Sequence changes in a minibinder for dynein light chain roadblock

The target is dynein light chain roadblock, a small subunit of the dynein motor complex. Its sequence is: MAEVEETLKRIQSQKGVQGIIIVNSEGIPIKTTMDNSSTVQYVGLIHQLVMKARSTLRDLDPQNDLTFLRIRSKKNEIMIAPDKDYFLIVIQNPSD

The binding site spans a sheet with exposed hydrophobic side chains, the strand at the edge of that sheet, and the neighboring helices and loops. The binder is an 88-residue miniprotein with this starting sequence: GWEETIEEARNPKKLWSLKGKDQDGDVVESTFADEKDLSKDEIKHLLKVILLGVLFNLLGFDDEELKERLEREYAEEFEREMEKKRRQ

In silico complex, binder last:
Amino acid sequence: MAEVEETLKRIQSQKGVQGIIIVNSEGIPIKTTMDNSSTVQYVGLIHQLVMKARSTLRDLDPQNDLTFLRIRSKKNEIMIAPDKDYFLIVIQNPSD
Amino acid sequence: GWEETIEEARNPKKLWSLKGKDQDGDVVESTFADEKDLSKDEIKHLLKVILLGVLFNLLGFDDEELKERLEREYAEEFEREMEKKRRQ
């Protein structure tokens, strides 16, 4: 609990980070640094994408798994990192 | 942990990505990492699945002609890939 909070604080303080959301395996946000409207919008769309990506990867190789997914657009950069029963979403400014 | 994964996501060891364009013509790029090694064709297939999801689920892409064209191109390429592997 305290270790997770310290990790989130460190990531949130990184240059260009707009927000962080932690989502459980059911698609429910359990922690967020963003407003409720943005959290619901991002999580609803990203959860489906992550589940599809993981399912497709495991169909190709059942002994494999997704480490991260990154989406870059003009508007922002979204990084998703699964860990156990949760996944972390980091939204940051468009870079490079 | 999460910090290490996020740092790798910013500077991935494998730099396989797929670029598409949104409705305004701006570039959208998807990248992923996996725990094992996939073949080049498998990576390309997964990147296309991710890109379609990004365009139509995340970005709210609302161009039925483009959606149908991309779906057709994706399906044909995937069928060719699978047929080649079955013939070997």

Structures and binding changes alike are computed, not measured, and reflect how a model judges each variant's interface.

At the start, the binder's first helix lies over the target's sheet. Its second strand pairs with the target's edge strand, from T67 to R72, and its second helix rests along the target helix running from L45 to L60. Each design is made from the best one so far, called the template, and compared with it.

The first design carries S30V, and computed binding goes up. Position 30 lies in the binder's pairing strand, where serine and valine alike only graze target R70 and I71. Next door, binder E29 gains a salt bridge with target R70. Valine is branched at its beta carbon and suits strands, so it may help by steadying this segment. S30V joins the template.

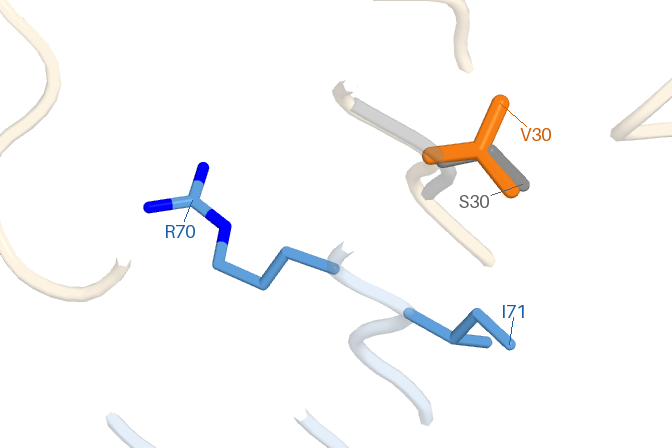
S30V, with the old side chain in gray, the new one in orange, and target R70 and I71 in blue. In every panel, a dashed line is a polar contact in that particular model; a bond that most other predictions lack is treated as absent in the text.

With W2R and E35S together, predicted affinity is far lower. In the first helix, binder W2 rests against target I22, A81, D83, Y86 and L88 and hydrogen bonds to the A81 backbone. Arginine finds no lasting contact on this largely hydrophobic patch, and binder E3, T5 and I6 lose packing too. In the loop after the strand, serine 35 removes a negative charge from beside target D65 and adds hydrogen bonding. That looks harmless, so suspicion falls on W2R, although the pair does not separate them.

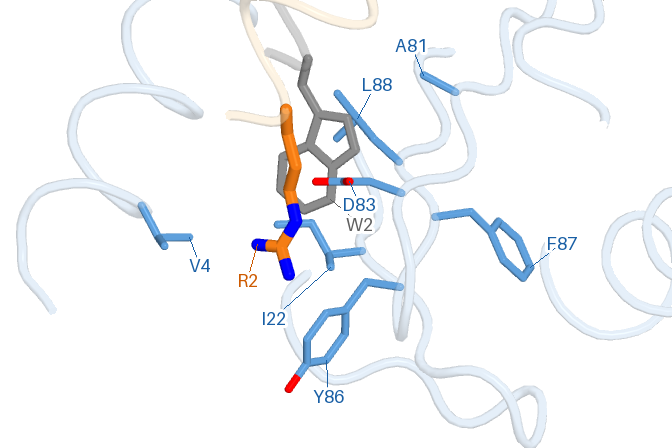
W2R among target I22, A81, D83, Y86 and L88.

E3Q is computed to be unfavorable. Binder E3, in the first helix, forms a salt bridge with target R10. Glutamine still touches that arginine and hydrogen bonds to it, but is neutral, and binder E8, A9 and E29 also lose contacts. Since the two side chains are almost the same size, the charge is probably what matters.

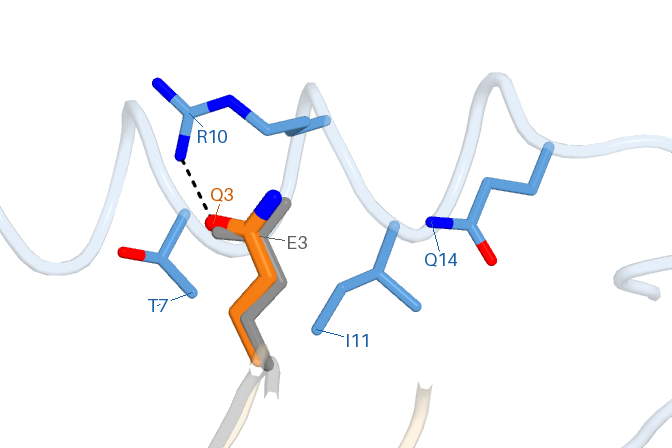
E3Q near target T7, R10, I11 and Q14.

The design with V49M is predicted to bind much worse. Binder V49, in the second helix, leans on target K52. Methionine keeps no stable contact with the target, and binder T5 comes away from target F68. A compact side chain may sit against the lysine's hydrocarbon stem more readily than a long, flexible one, though these small changes hardly explain so large a drop.

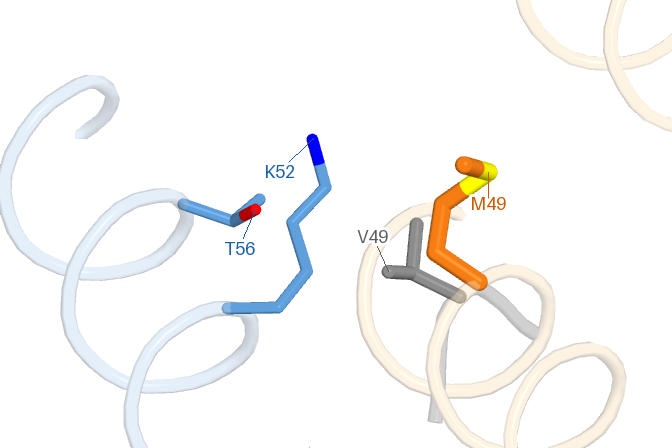
V49M beside target K52 and T56.

A9Y leaves computed binding about the same, and the template stays. In the first helix, binder A9 touches target F68 and M79, and its backbone hydrogen bonds to target R70. Tyrosine retains only the contact with target F68, which binder T5 and E8 now lose. The larger ring may make up for the packing it displaces.

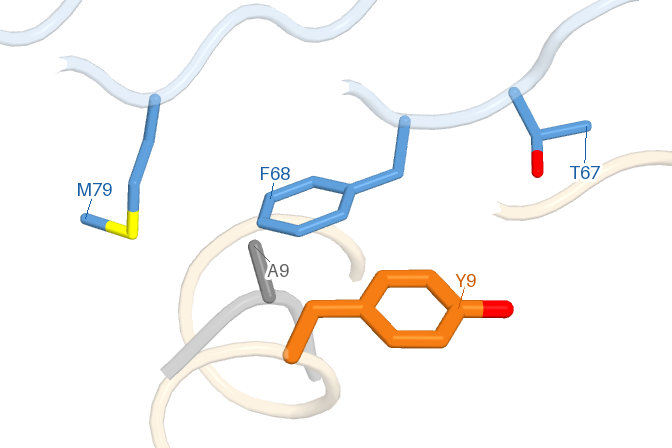
A9Y with target T67, F68 and M79.

Next is V27I, which makes no appreciable difference to predicted affinity. Either side chain at this position in the binder's second strand only brushes target R72, S73 and K74. A conservative change at the rim has little to act on, and it is not kept.

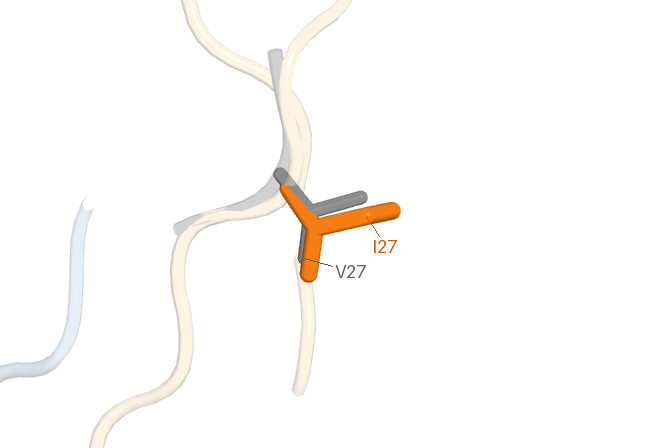
V27I, with no target residue near enough to be drawn.

When A9Q is combined with V49Y, computed binding falls sharply. The model cannot place this binder with confidence, so there are no new contacts to interpret. In the template, A9 sits against target F68 and M79, and V49 against target K52. Position 9 has already accepted a large residue whereas position 49 has not, which points tentatively to V49Y, but the polar glutamine could also contribute.

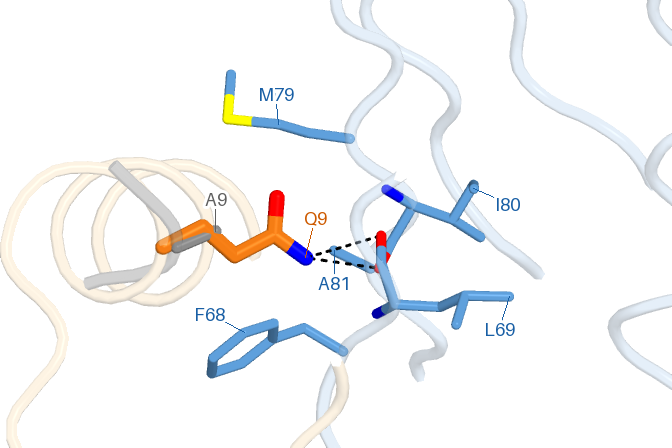
A9Q with target F68, L69, M79 and A81.

The pair E29N and L38H is computed to be strongly unfavorable. Asparagine at binder position 29 preserves the backbone pairing with target R72 but gives up the salt bridges to target R70 and R72. In the binder's loop, L38 covers target L57, whereas histidine turns to target D61 and N64, hydrogen bonding to the latter. Charge pairing and a hydrophobic contact disappear together, and either loss could be responsible.

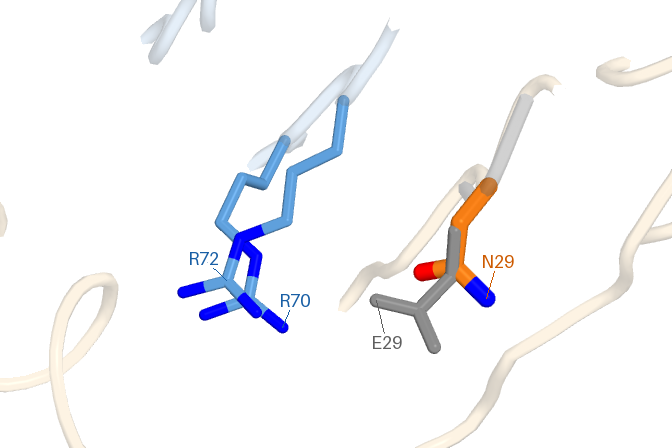
E29N beside target R70 and R72.

I6E lowers predicted affinity greatly. From the first helix, binder I6 reaches a hydrophobic cluster formed by target M79, L88 and V90. Glutamate holds no steady contact, and binder W2 loses its hold on target I22 and A81. Burying a carboxylate without a partner is costly, which probably explains why the disturbance spreads along the helix.

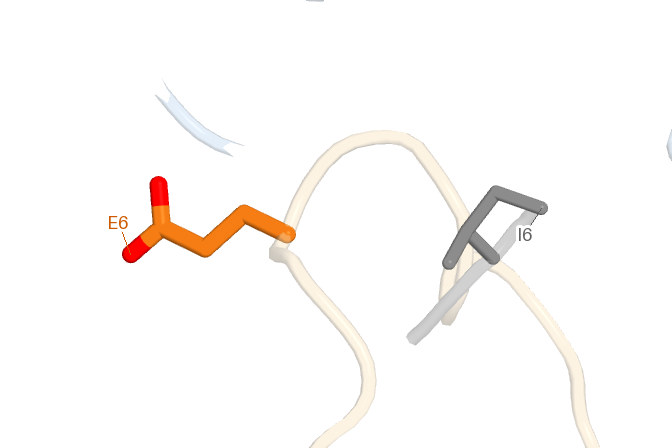
I6E, with the old binder laid onto the new pose and no target residue close enough to be drawn.

With W2F, the design is predicted to bind worse. Phenylalanine still meets target I22 and L88, but not A81, D83 or Y86, and it lacks the ring NH that can donate a hydrogen bond to the target's A81 backbone. Binder I6 trades target M79 for I11, while binder E3 and T5 lose some packing. An aromatic ring alone seems to do only part of tryptophan's job.

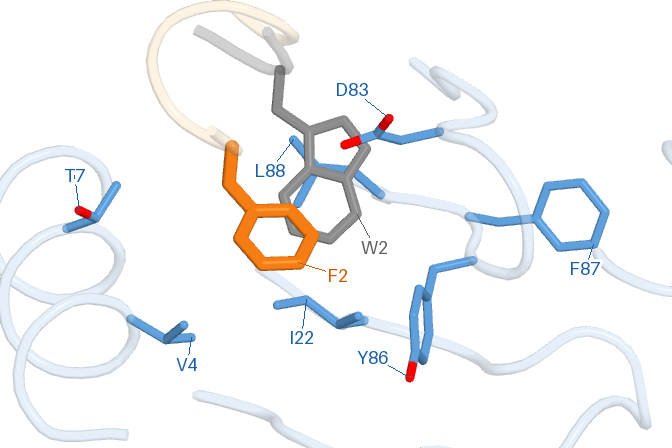
W2F among target I22, D83, Y86 and L88.

Computed binding goes down steeply with A33W. Binder A33, in the pairing strand, makes backbone hydrogen bonds with target T67 and F68 and lies against the F68 side chain. Tryptophan preserves all this, yet binder E8 loses target F68, and binder A9 and R10 lose target M79. The bulky ring plausibly crowds the first helix, showing how a mutation can keep its own contacts at its neighbors' expense.

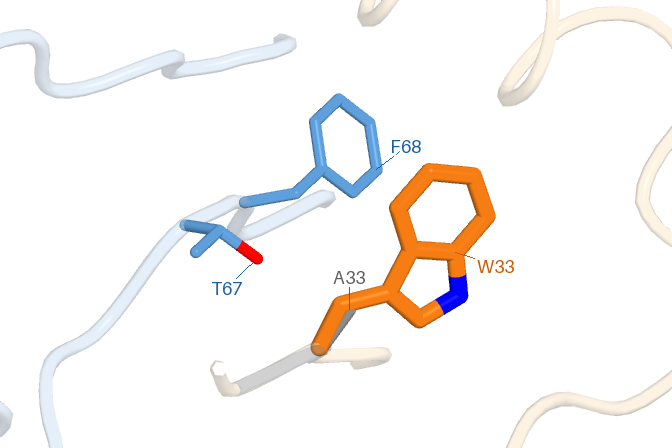
A33W next to target T67 and F68.

A design carrying A33F and I50W has far lower predicted affinity. No reliable bound arrangement emerges for it. In the template, A33 adjoins target F68, and I50, in the second helix, fits against target A53 and L69. Both mutations add large rings where the proteins already meet closely, so overcrowding is a reasonable guess, with neither singled out.

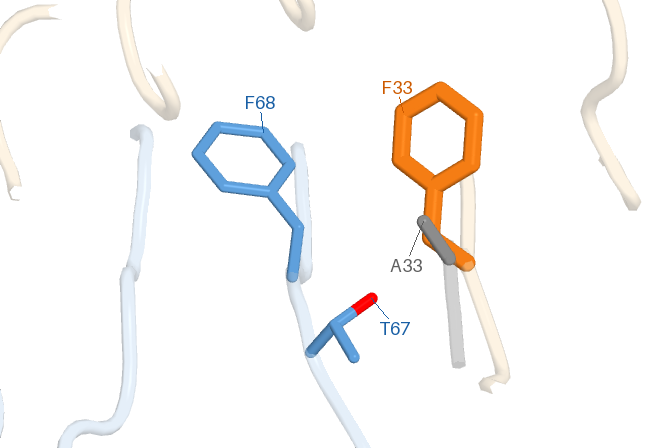
A33F next to target T67 and F68.

The combination of G53D and E81I is predicted to bind much better. In the second helix, glycine 53 scarcely reaches target L49, whereas aspartate packs against it. In the third helix, E81 has no lasting target contact, and isoleucine just grazes target L60. The wider change is around it: binder F78 now meets target D59, binder M82 meets target L60, and binder K85 hydrogen bonds to the L60 backbone.

Replacing glycine may firm up the second helix, and exchanging a negative charge for a hydrophobic group may let the third settle near target D59 and L60. Their separate contributions are unknown. Both mutations enter the template alongside S30V.

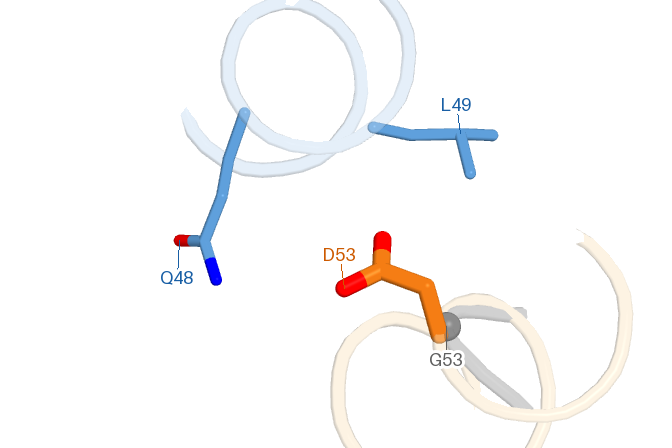
G53D beside target Q48 and L49.

E3F with V30K is computed to be highly unfavorable. The binder's placement becomes uncertain, so only the old contacts offer guidance. Phenylalanine cannot reproduce the salt bridge from binder E3 to target R10, and lysine puts a positive charge in the strand near target R70, in place of a valine associated with an earlier gain. Either could be damaging.

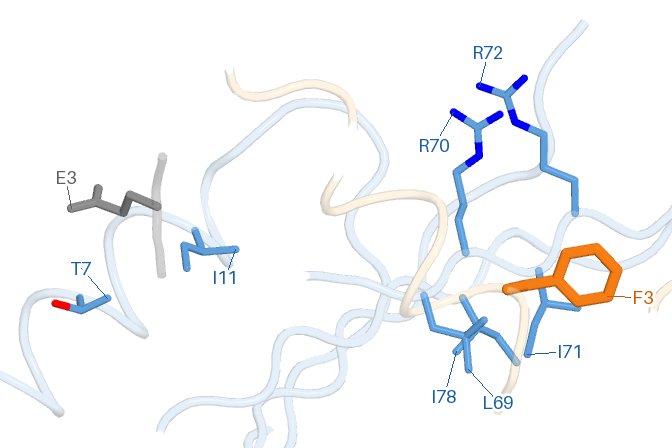
E3F, with the variant laid onto the earlier design's pose and target T7, I11, R70 and R72 among the residues drawn.

After L15A, predicted affinity is higher. This binder loop position is peripheral: leucine skims target R70, and alanine skims target F68. Elsewhere, binder T5 gains packing with target T67 and binder L58 with target I71, while binder A33 loses a backbone hydrogen bond to T67. The benefit appears indirect, perhaps because a smaller residue lets nearby parts settle. The template takes on L15A.

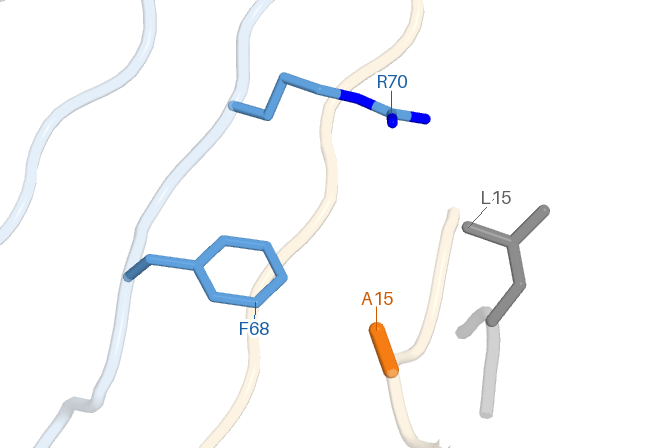
L15A near target F68 and R70.

Making R10T and I50N together sends computed binding far down. The binder's R10, in the first helix, hydrogen bonds to target Q14 and Q92 and lies along target M79; the much shorter threonine offers only a backbone hydrogen bond to target R70. Asparagine at binder position 50 leaves target A53 and L69 for T56, and binder L46 and D53 lose packing as well. Both the shorter reach and the polar group at a hydrophobic position are plausible causes.

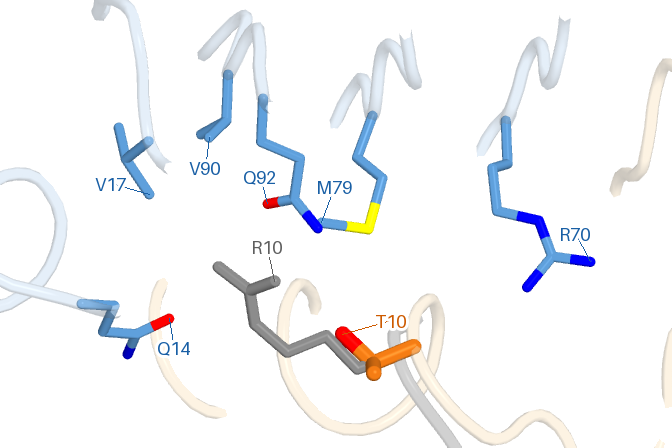
R10T with target Q14, R70, M79 and Q92.

The design with L46W and V54Y, both in the second helix, is predicted to bind far worse. Binder L46 touches target T56 and L57, and tryptophan extends to A53, L60 and L66 as well, hydrogen bonding to the A53 backbone. Tyrosine 54 keeps valine's partners, target L49 and I71. However, binder I50, L58 and M82 lose target L69, I71 and L60, respectively. The large rings may prop the surfaces apart, outweighing the local gains.

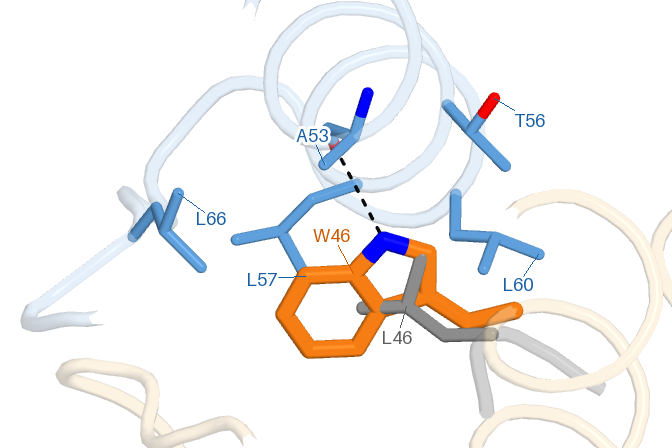
L46W among target A53, T56, L57, L60 and L66.

For W2L with D34H, predicted affinity is lower. Leucine at binder position 2 touches target T7, I22 and L88, but misses much of tryptophan's patch and its hydrogen bond to target A81. At the end of the pairing strand, binder D34 hydrogen bonds to target N64, which histidine only brushes. Binder A33 and K36 gain hydrogen bonds, apparently without compensating. The result agrees with the other substitutions of W2, though D34H may share the cost.

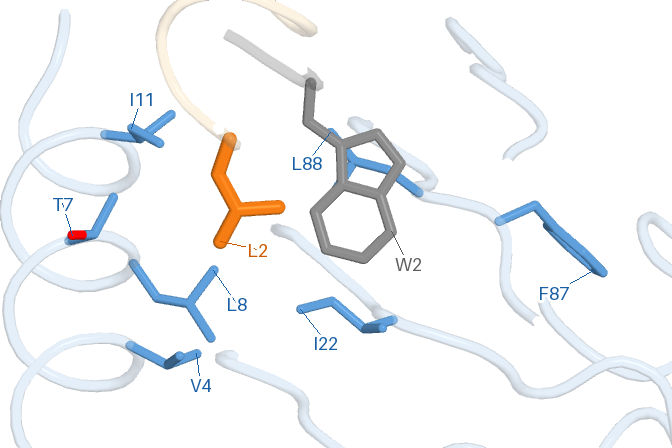
W2L among target T7, I11, I22, F87 and L88.

With L46F and D53R, computed binding is essentially unchanged, and neither is kept. Phenylalanine at binder position 46 retains target T56 and L57 and adds A53. Arginine at binder position 53 leaves target L49 for K52, bringing positive charges close together. Extra packing may offset the repulsion, or both mutations may be nearly neutral.

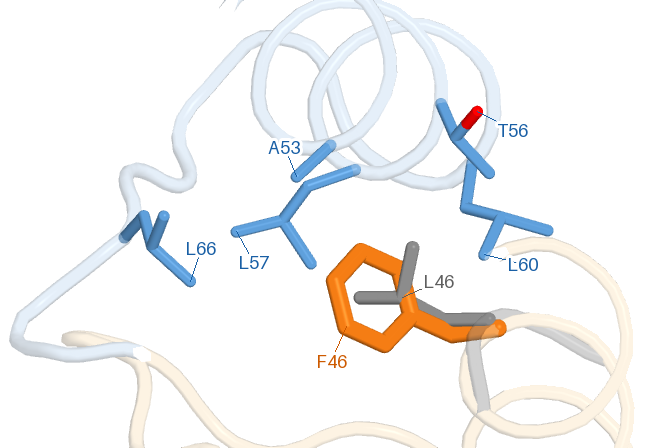
L46F among target A53, T56, L57, L60 and L66.

The best design overall carries L15A, S30V, G53D and E81I. It has a confidently modelled interface and is predicted to bind far better than the start. Its sequence is: GWEETIEEARNPKKAWSLKGKDQDGDVVEVTFADEKDLSKDEIKHLLKVILLDVLFNLLGFDDEELKERLEREYAEEFERIMEKKRRQ

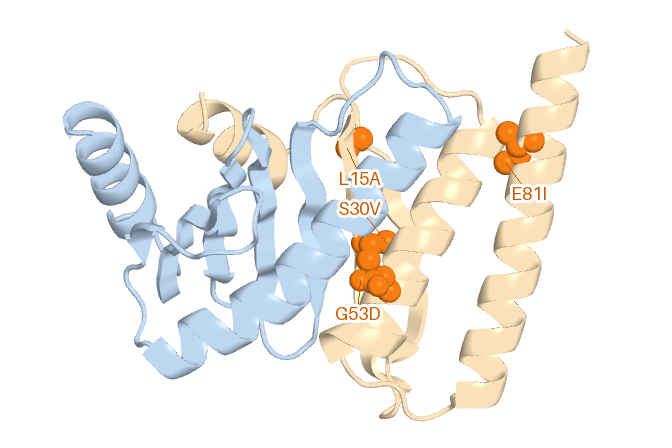
The final complex, with the target in pale blue, the binder in pale orange, and side chains that differ from the start as orange spheres.

On the target's sheet, the predictions favor a binder helix with tryptophan at position 2, for broad packing and a hydrogen bond to target A81, and a hydrophobic isoleucine at 6. They favor a negative charge at 3, facing target R10, and the best design keeps a long arginine at 10 to reach target Q14 and Q92. Along the edge strand, they favor backbone pairing with valine at binder position 30 and a small residue at 33. Glutamate at 29, aspartate at 34 and leucine at 38 also look worth keeping, though that evidence comes from paired mutations.

Against the target's helix, the favored binder has moderately sized hydrophobic residues at 46, 49, 50 and 54, with phenylalanine tolerated at 46 in one pairing. Aspartate at 53 and isoleucine at 81, taken together, bring the third helix onto target D59 and L60, and alanine is preferred to leucine at binder position 15. The predictions argue against charges at binder positions 2 and 6, removing the acidic partners of target arginines, and added bulk at 33 or 49. They also suggest caution with tryptophan or tyrosine on the second helix's contact face.